# Lecture Notes: An Antibody Fv Against PRTRC System Protein C

The target is PRTRC system protein C from Bacteroides, possibly a single domain of it.

Target sequence: MALECTNLERVFKYKDTILSDPNPALSADEVLLFYSNHYPELTTSSIKSEISEEGKMVFTFQTTIGTKG

Starting antibody Fv, heavy chain (H:) and light chain (L:), each numbered sequentially from its first residue: VH: EVQLVESGGDLVKPGGSLKLSCAASGFTVSSFWMSWVRQTPDKRLEWVATILFDRGYTYYPDTVKGRFTISRDNAKNTLYLQMSSLKSEDTAMYYCTRDPFGGPPGEGGTSYWGQGTSVTVSS VL: NIMMTQSPSSLAVSAGEKVTMNCKSSQSNLLGDDLKDLLAWYQQKPGQSPKLLIYWASTRASGVPDRFTGSGSGTDFTLTISSVQTEDLAVYYCHQLDFSLQQTFGGGTKLEIK

Predicted starting complex, target first:
């Protein structure tokens, strides 16, 4: 008997783009910080999470009016 | 205008402890990825710690994890490296760096290094 | 951990010659065709701290002369100096940020001018 155990698949979104998951061991915050090296505006962004119709965990990176120091 | 000045390097015995400081001016340390990088006597560069900007996540290689702690004092605009359980392999010039990674929009692709502070671990 | 291997470990050339040095990563950090490798090149002249030359594998940092060119992707990266100047005597290091937010430097390439 083959047993398949899977966690909810993660999907990262920014604007119109689906971003690859660089490492499933990273938290969503850490993935955001990784991608801030490609999209510098993400340094002051937030994460919205939801579960899609397909049962995936969807993390959307949202640029907000920032709290800059 | 940007300056990083390391201090606190010394001669210590194996098993000893030492705290390095890095005074920063010309920018706010909490807005950037800040690191410690060491250069060993054979001129190899080894990354030893990073603290990410305002969220404060820290990262270490396995060689120093559990022995070294990076921290910062935002009021003093100063970065620290607390070293404990020092080994002869930790002998190096220790540099404080502002990484080319991270940072505010428009600041990418810049990197600053201090002049270094020397640590010698010897019997 | 990712290993970064630089070659050659040293070389000597005459002023005006073209120099190529290589950096190889044990794992690709490229996530997609549209994203850039988080790979940097540094120059360390004798008695000085390292200075950034190249970031994103191929983008020159501000103030870096045109003779310095970074190229490559995935696991294989190259720094080229199209016409070596006497002031280019230095050790050159590659540097990578990986998907575990770990950083790795290559072992360096020492450039000497005959």
């Amino acid at each position: 008997m083959a047993l398949e155990c899977t966690n909810l698949e993660r999907v990262f979104k920014y604007k119109d783009t689906i971003l690859s998951d660089p490492n499933p061991a990273l938290s969503a915050d850490e993935v955001l910080l990784f991608y801030s090296n490609h999209y510098p505006e993400l340094t002051t962004s937030s994460i919205k999470s939801e579960i899609s119709e397909e049962g995936k965990m969807v993390f959307t990176f949202q640029t907000t009016i920032g709290t800059k120091g | 205008e940007v300056q990083l000045v390391e201090s606190g390097g010394d001669l210590v015995k194996p098993g000893g402890s030492l705290k390095l400081s890095c005074a920063a001016s010309g920018f706010t340390v909490s807005s950037f990825w800040m690191s410690w990088v060491r250069q060993t006597p054979d001129k190899r560069l080894e990354w030893v710690a990073t603290i990410l900007f305002d969220r404060g996540y820290t990262y270490y290689p396995d060689t120093v994890k559990g022995r070294f702690t990076i921290s910062r004092d935002n009021a003093k605009n100063t970065l620290y490296l607390q070293m404990s359980s020092l080994k002869s392999e930790d002998t190096a010039m220790y540099y404080c760096t502002r990484d080319p990674f991270g940072g505010p929009p428009g600041e990418g692709g810049t990197s600053y290094w201090g002049q270094g502070t020397s640590v010698t671990v010897s019997s | 951990n990712i290993m970064m291997t630089q070659s050659p470990s040293s070389l000597a050339v005459s002023a005006g010659e073209k120099v190529t040095m290589n950096c190889k990563s044990s794992q690709s950090n490229l996530l997609g065709d549209d994203l850039k490798d988080l790979l940097a090149w540094y120059q360390q002249k004798p008695g000085q701290s390292p200075k950034l030359l190249i970031y994103w594998a191929s983008t020159r940092a501000s103030g870096v002369p045109d003779r310095f060119t970074g190229s490559g992707s995935g696991t294989d990266f190259t720094l080229t100096i199209s016409s070596v100047q006497t002031e280019d005597l230095a050790v050159y290091y590659c540097h990578q940020l990986d998907f575990s937010l770990q950083q790795t430097f290559g072992g360096g390439t020492k450039l000497e001018i005959k």

Every structure and every outcome below is a structure prediction model's opinion of the interface; nothing here was measured in a laboratory.

## Round 1: L:K36→M/L:L97→S/L:L101→R

Honestly, the L:K36→M/L:L97→S/L:L101→R mutant looked like a step backward in the predictions, and the starting design stayed on as the incumbent. In that design, L:L101 in CDR-L3 rested against target F34, an aromatic residue. L:K36 in CDR-L1 and L:L97 in CDR-L3 made only slight contact, with target H38 and N37 respectively. The model could not place any of the three new side chains reliably. One plausible factor is that arginine put a charge where a greasy leucine had met F34, but the three substitutions were never separated.

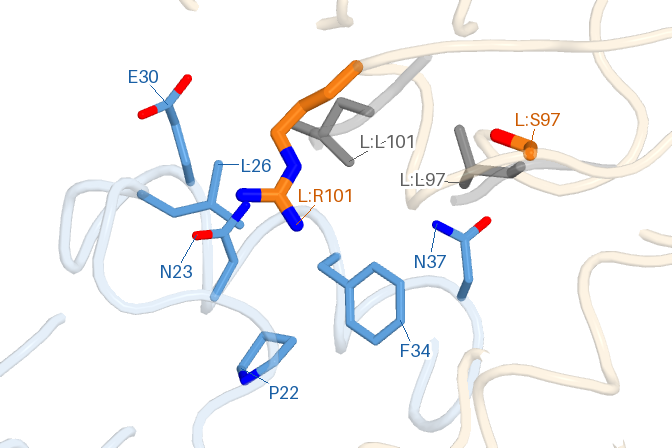
L:L101→R and L:L97→S laid onto the earlier design's pose, with the old side chains in gray, the new ones in orange and target residues P22, N23, L26, E30, F34 and N37 in blue. Here and below, any dashes link polar atoms that lie close in one sampled model; the description keeps to bonds found in a majority of the models.

## Round 2: H:L52→T/L:G32→P

Binding of the target by this binder after H:L52→T/L:G32→P was predicted to improve, and both substitutions were carried forward. H:L52, in CDR-H2, had sat against target L33, and the smaller threonine still did. L:G32, in CDR-L1, had no steady partner on the target, whereas proline at that position rested against target S20. Elsewhere, H:W33 gained contact with target N37, H:F53 with target S36, and H:P105 with target E41. Proline probably helped by offering surface where glycine has no side chain, though the pair was tested only together.

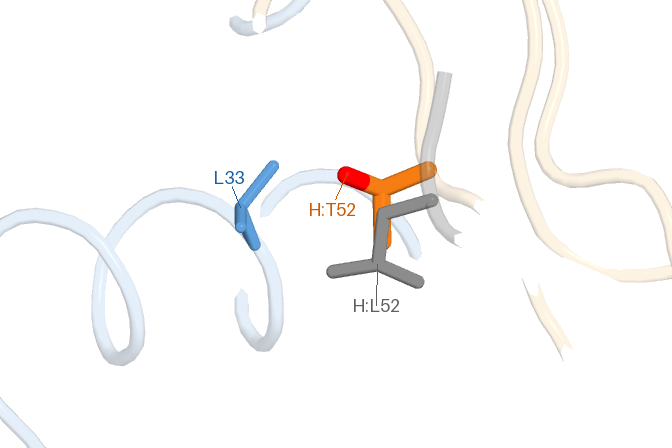
H:L52→T in CDR-H2, with target L33.

## Round 3: L:D98→R

L:D98→R: predicted binding deteriorated sharply versus the incumbent, which was therefore kept. L:D98 sits in CDR-L3 and had only grazed target F34. The arginine that replaced it had no trustworthy position in the model. So little contact was there to lose that the contacts do not explain a drop this large. The substitution did reverse the charge and add bulk, and either change may have disturbed the loop.

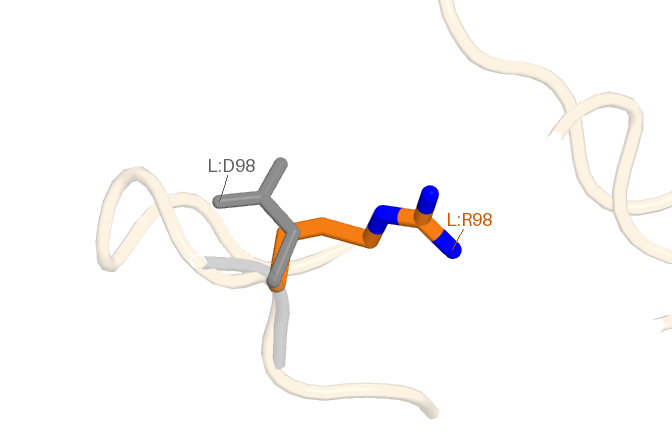
L:D98→R in CDR-L3, where no target residue is close enough to be drawn.

## Round 4: L:D33→H/L:D98→K

With L:D33→H/L:D98→K installed, the antibody was expected to prove a far inferior binder, so the incumbent stood. L:D33, in CDR-L1, had been well occupied: its side chain hydrogen-bonded to the backbone of target S20 and also to S20 and Y35 themselves. Neither histidine at 33 nor lysine at 98 could be placed with confidence. Losing the aspartate's hydrogen bonds is a reasonable suspect. Yet position 98 had again exchanged a negative charge for a positive one, so the blame cannot be divided.

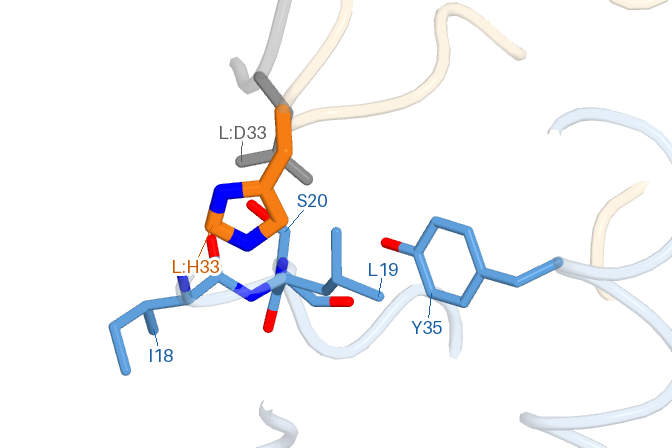
L:D33→H laid onto the earlier design's pose, with target I18, L19, S20 and Y35.

## Round 5: H:S31→E/H:Y57→I/L:L35→V

In the H:S31→E/H:Y57→I/L:L35→V variant, predicted recognition of the target was far poorer than in the incumbent, which remained in place. H:Y57, in CDR-H2, had hydrogen-bonded to target D29 while lying against target E30 and L33. L:L35, in CDR-L1, had been in contact with target Y35, H38 and Y39. H:S31, in CDR-H1, had touched target T43 only lightly. None of the replacements settled into a dependable position. Isoleucine has no polar group with which to restore the tyrosine's hydrogen bond, which may have mattered, but this trio cannot show how much.

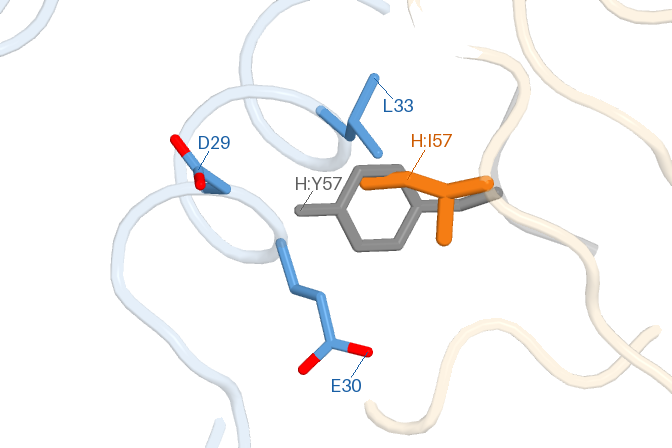
H:Y57→I in CDR-H2, with target D29, E30 and L33.

## Round 6: H:F53→R/H:F101→L

Honestly, the H:F53→R/H:F101→L mutant looked like a large step backward in the predictions, and neither substitution was kept. H:F53, in CDR-H2, had covered target L33, S36 and T43. H:F101, in CDR-H3, had lain against target N37. The model gave no reliable placement for either new residue. Swapping a broad aromatic ring for a charged side chain beside L33 probably cost hydrophobic contact, although the leucine at 101 may have contributed too.

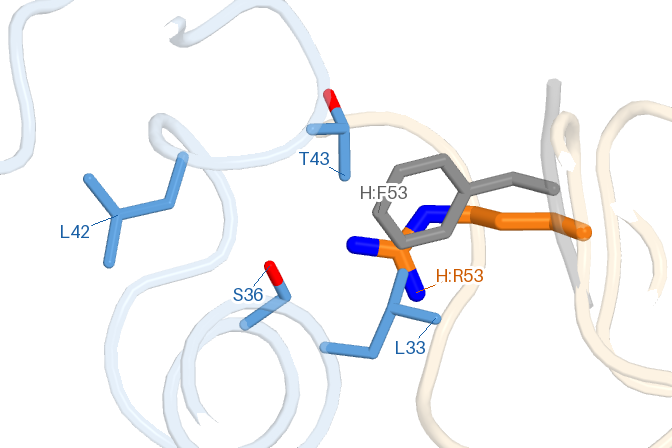
H:F53→R in CDR-H2, with target L33, S36, L42 and T43.

## Round 7: H:P100→V/H:F101→W/H:P105→Y

Binding of the target by this binder after H:P100→V/H:F101→W/H:P105→Y was predicted to improve, and all three CDR-H3 substitutions joined the incumbent. Position 100 had no steady target contact before or after. Tryptophan at 101 kept the phenylalanine's place against target N37. At 105, proline had touched target P40 and E41; tyrosine kept E41, and its backbone hydrogen-bonded to target T43.

There were costs: H:W33 lost N37, H:F53 lost S36, and L:W56 lost H38. The larger aromatic side chains at 101 and 105 may have more than made up for this, but the three substitutions were not tested apart.

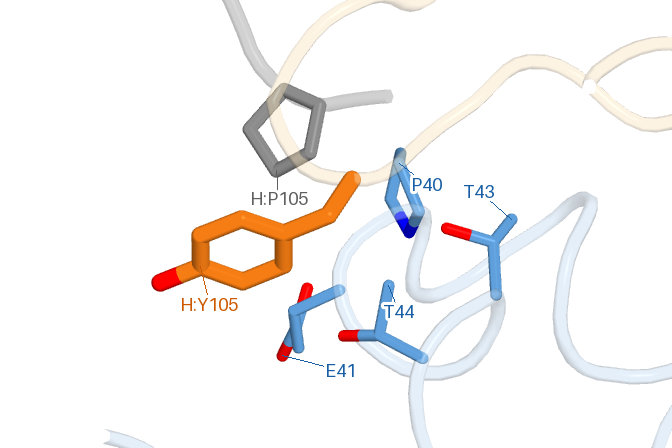
H:P105→Y in CDR-H3, with target P40, E41, T43 and T44.

## Round 8: L:L38→F

L:L38→F: predicted binding deteriorated sharply versus the incumbent, so leucine was retained. L:L38, in CDR-L1, touched target F34, N37 and H38, and phenylalanine touched the same three. The only reported loss was next door, where L:L35 no longer met target Y39. That seems too small to account for the result. Phenylalanine is bulkier than leucine, so crowding is a fair guess, but only a guess.

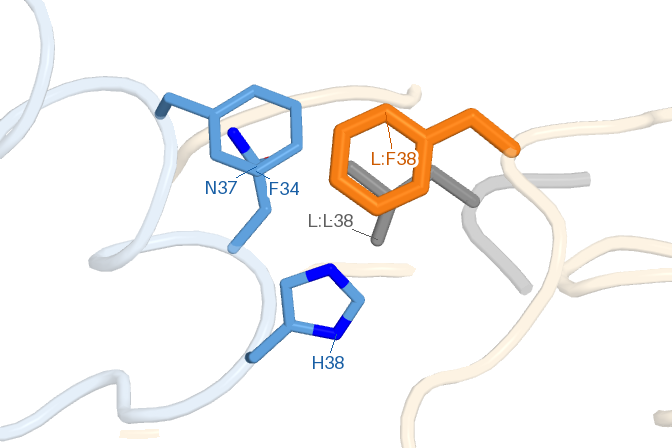
L:L38→F in CDR-L1, with target F34, N37 and H38.

## Round 9: L:D33→F

With L:D33→F installed, the antibody was expected to prove an inferior binder, and the incumbent was left unchanged. By this stage the side chain of L:D33 made one hydrogen bond, to the backbone of target S20. Phenylalanine made no steady contact with the target at all. The likely reason is polarity: a hydrocarbon ring cannot replace the aspartate's hydrogen bond. Here position 33 was tested alone, which histidine in Round 4 was not.

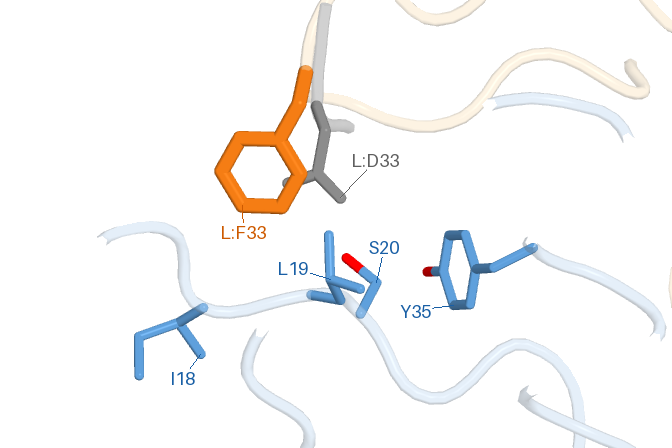
L:D33→F in CDR-L1, with target I18, L19, S20 and Y35.

## Round 10: H:G108→Y

In the H:G108→Y variant, predicted recognition of the target was improved over the incumbent, and the tyrosine was carried forward. H:G108, in CDR-H3, had made no steady contact with the target. Tyrosine's side chain hydrogen-bonded to target N37, both to its backbone and to the residue's own polar group, and lay against N37 and P40. An aromatic ring bearing a hydroxyl suits a polar asparagine beside a proline, which probably explains the gain. As a lone substitution, it can take the credit.

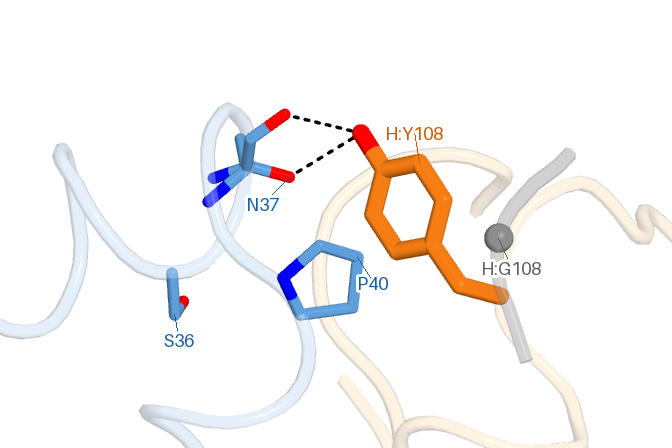
H:G108→Y in CDR-H3, with target S36, N37 and P40.

## Round 11: H:G103→L

Honestly, the H:G103→L mutant looked like a step backward in the predictions, and glycine stayed. The backbone of H:G103, in CDR-H3, had hydrogen-bonded to target T43. Leucine lost that bond and only brushed target P40 and T43. The effect spread along the loop, where H:Y108 lost its hydrogen bonds to target N37 and its packing there. Leucine's added bulk may have pushed the loop out of place.

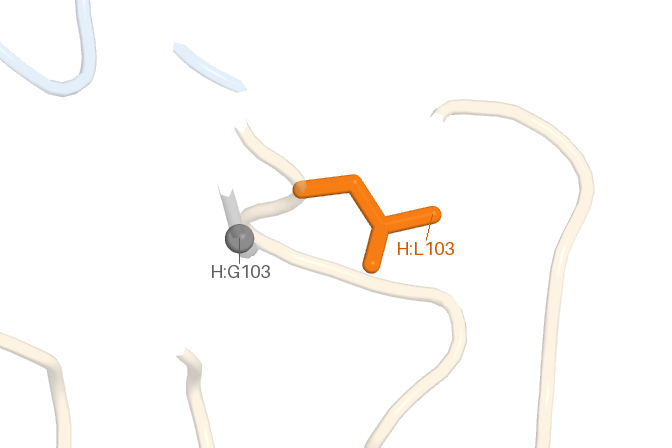
H:G103→L in CDR-H3, where no target residue is close enough to be drawn.

## Round 12: H:P104→Q/L:K36→H

Binding of the target by this binder after H:P104→Q/L:K36→H was predicted to deteriorate sharply, and neither substitution was adopted. At 36, in CDR-L1, the backbone hydrogen bond to target H38 survived, and the histidine ring also lay against H38. At 104, in CDR-H3, proline had grazed target T43, and glutamine grazed P40 and T43.

The damage appeared around them. H:G103 lost its backbone hydrogen bond to T43, and H:Y105 left P40 and E41 for T44, while L:L31 gained S20. The CDR-H3 losses make the larger, more polar glutamine a suspect, without clearing the histidine.

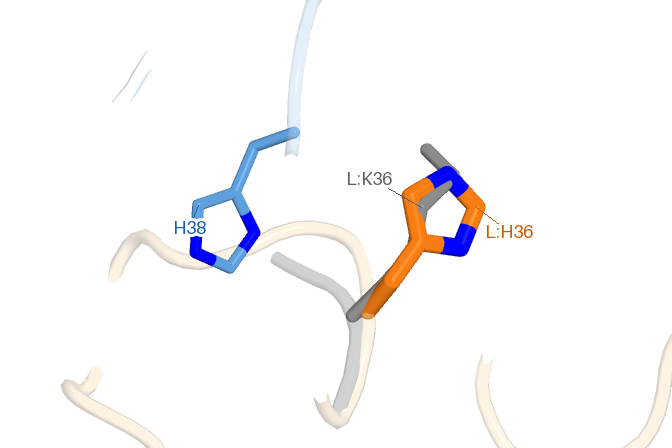
L:K36→H in CDR-L1, with target H38.

## Round 13: H:F32→Y

H:F32→Y: predicted binding held steady versus the incumbent, and phenylalanine was kept. H:F32, in CDR-H1, had no steady contact with the target, and neither did tyrosine. The two differ by a single hydroxyl, and with no target partner nearby, that group probably had little to act on.

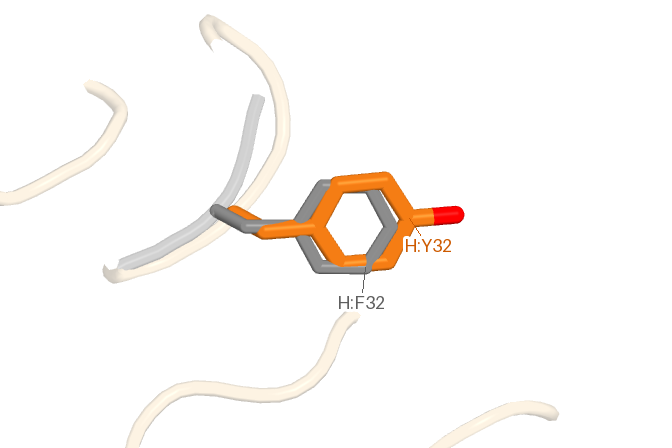
H:F32→Y in CDR-H1, where no target residue is close enough to be drawn.

## Round 14: L:L97→P

With L:L97→P installed, the antibody was expected to prove a far inferior binder, and leucine was retained. L:L97, in CDR-L3, only skimmed target N37, and the model could not position the proline dependably. So slight a contact does not explain so large a drop. Proline is smaller than leucine, as was the serine in Round 1's losing set, so lost bulk may play a part.

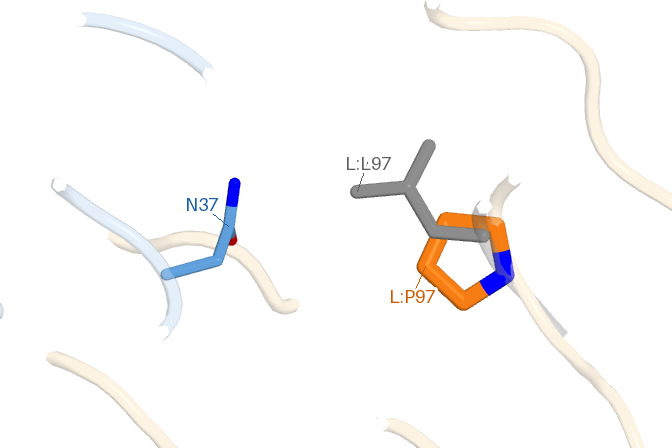
L:L97→P laid onto the earlier design's pose, with target N37.

## Round 15: H:Y59→W/L:L38→R

In the H:Y59→W/L:L38→R variant, predicted recognition of the target was far poorer than in the incumbent, which was kept. H:Y59, in CDR-H2, had hydrogen-bonded to target E30 and lain against it. L:L38 still covered target F34, N37 and H38. Neither replacement had a reliable placement. Arginine's charge probably suited the contact with F34 badly, but the tryptophan was changed alongside it, so the loss belongs to the pair.

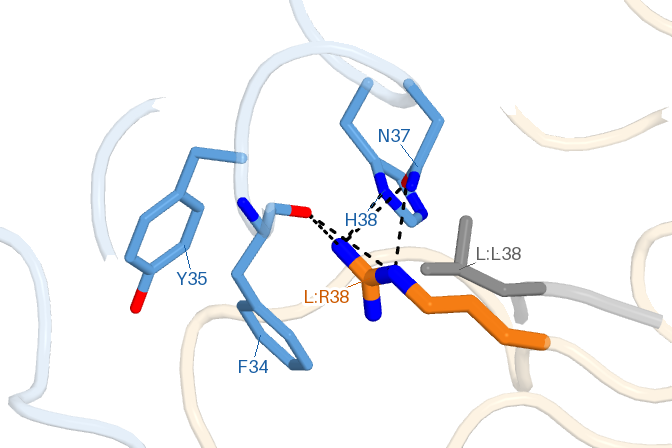
L:L38→R in CDR-L1, with target F34, Y35, N37 and H38.

## The Final Design

The best design overall was the incumbent left by Round 10, carrying H:L52→T, H:P100→V, H:F101→W, H:P105→Y, H:G108→Y and L:G32→P. It was predicted to bind far better than the starting antibody, with moderate confidence in its interface.

Final sequence, heavy and light chains: VH: EVQLVESGGDLVKPGGSLKLSCAASGFTVSSFWMSWVRQTPDKRLEWVATITFDRGYTYYPDTVKGRFTISRDNAKNTLYLQMSSLKSEDTAMYYCTRDVWGGPYGEYGTSYWGQGTSVTVSS VL: NIMMTQSPSSLAVSAGEKVTMNCKSSQSNLLPDDLKDLLAWYQQKPGQSPKLLIYWASTRASGVPDRFTGSGSGTDFTLTISSVQTEDLAVYYCHQLDFSLQQTFGGGTKLEIK

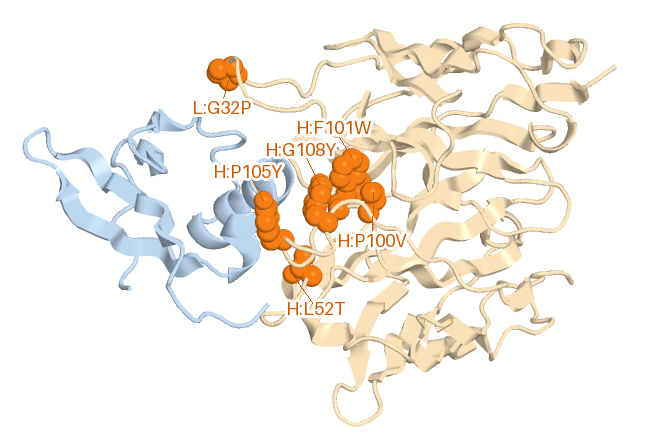
The whole final complex, with the target in pale blue, the binder in pale orange and the side chains that differ from the start as orange spheres.

## What This Target Wants from a Binder

The predictions favor a heavy chain that meets target D29, E30 and L33 through CDR-H2. H:R55 forms a salt bridge with D29, while H:Y57 and H:Y59 combine hydrogen bonds with packing. H:F53 supplies an aromatic surface over L33 and T43. Replacements at 53, 57 and 59 all failed, though always in company, so these are preferences rather than proofs.

Around target N37 and P40, they favor aromatic side chains from CDR-H3. Tyrosine at H:108 has the clearest support, having been tested alone; tryptophan at H:101 and tyrosine at H:105 were gained as part of a set. Glycine is best left at H:103, where leucine cost contacts along the loop.

On the light chain, target F34 favors uncharged, hydrophobic neighbors, with leucine at L:38 and L:101. Size matters as well as greasiness, since phenylalanine alone at L:38 was predicted to be much worse. Aspartate at L:33 is worth keeping for its hydrogen bond to S20.

Finally, the predictions advise against changing L:D98 to a positive residue or L:L97 to proline. Both positions barely meet the target, yet both substitutions were costly: a residue with few contacts is not necessarily free to change.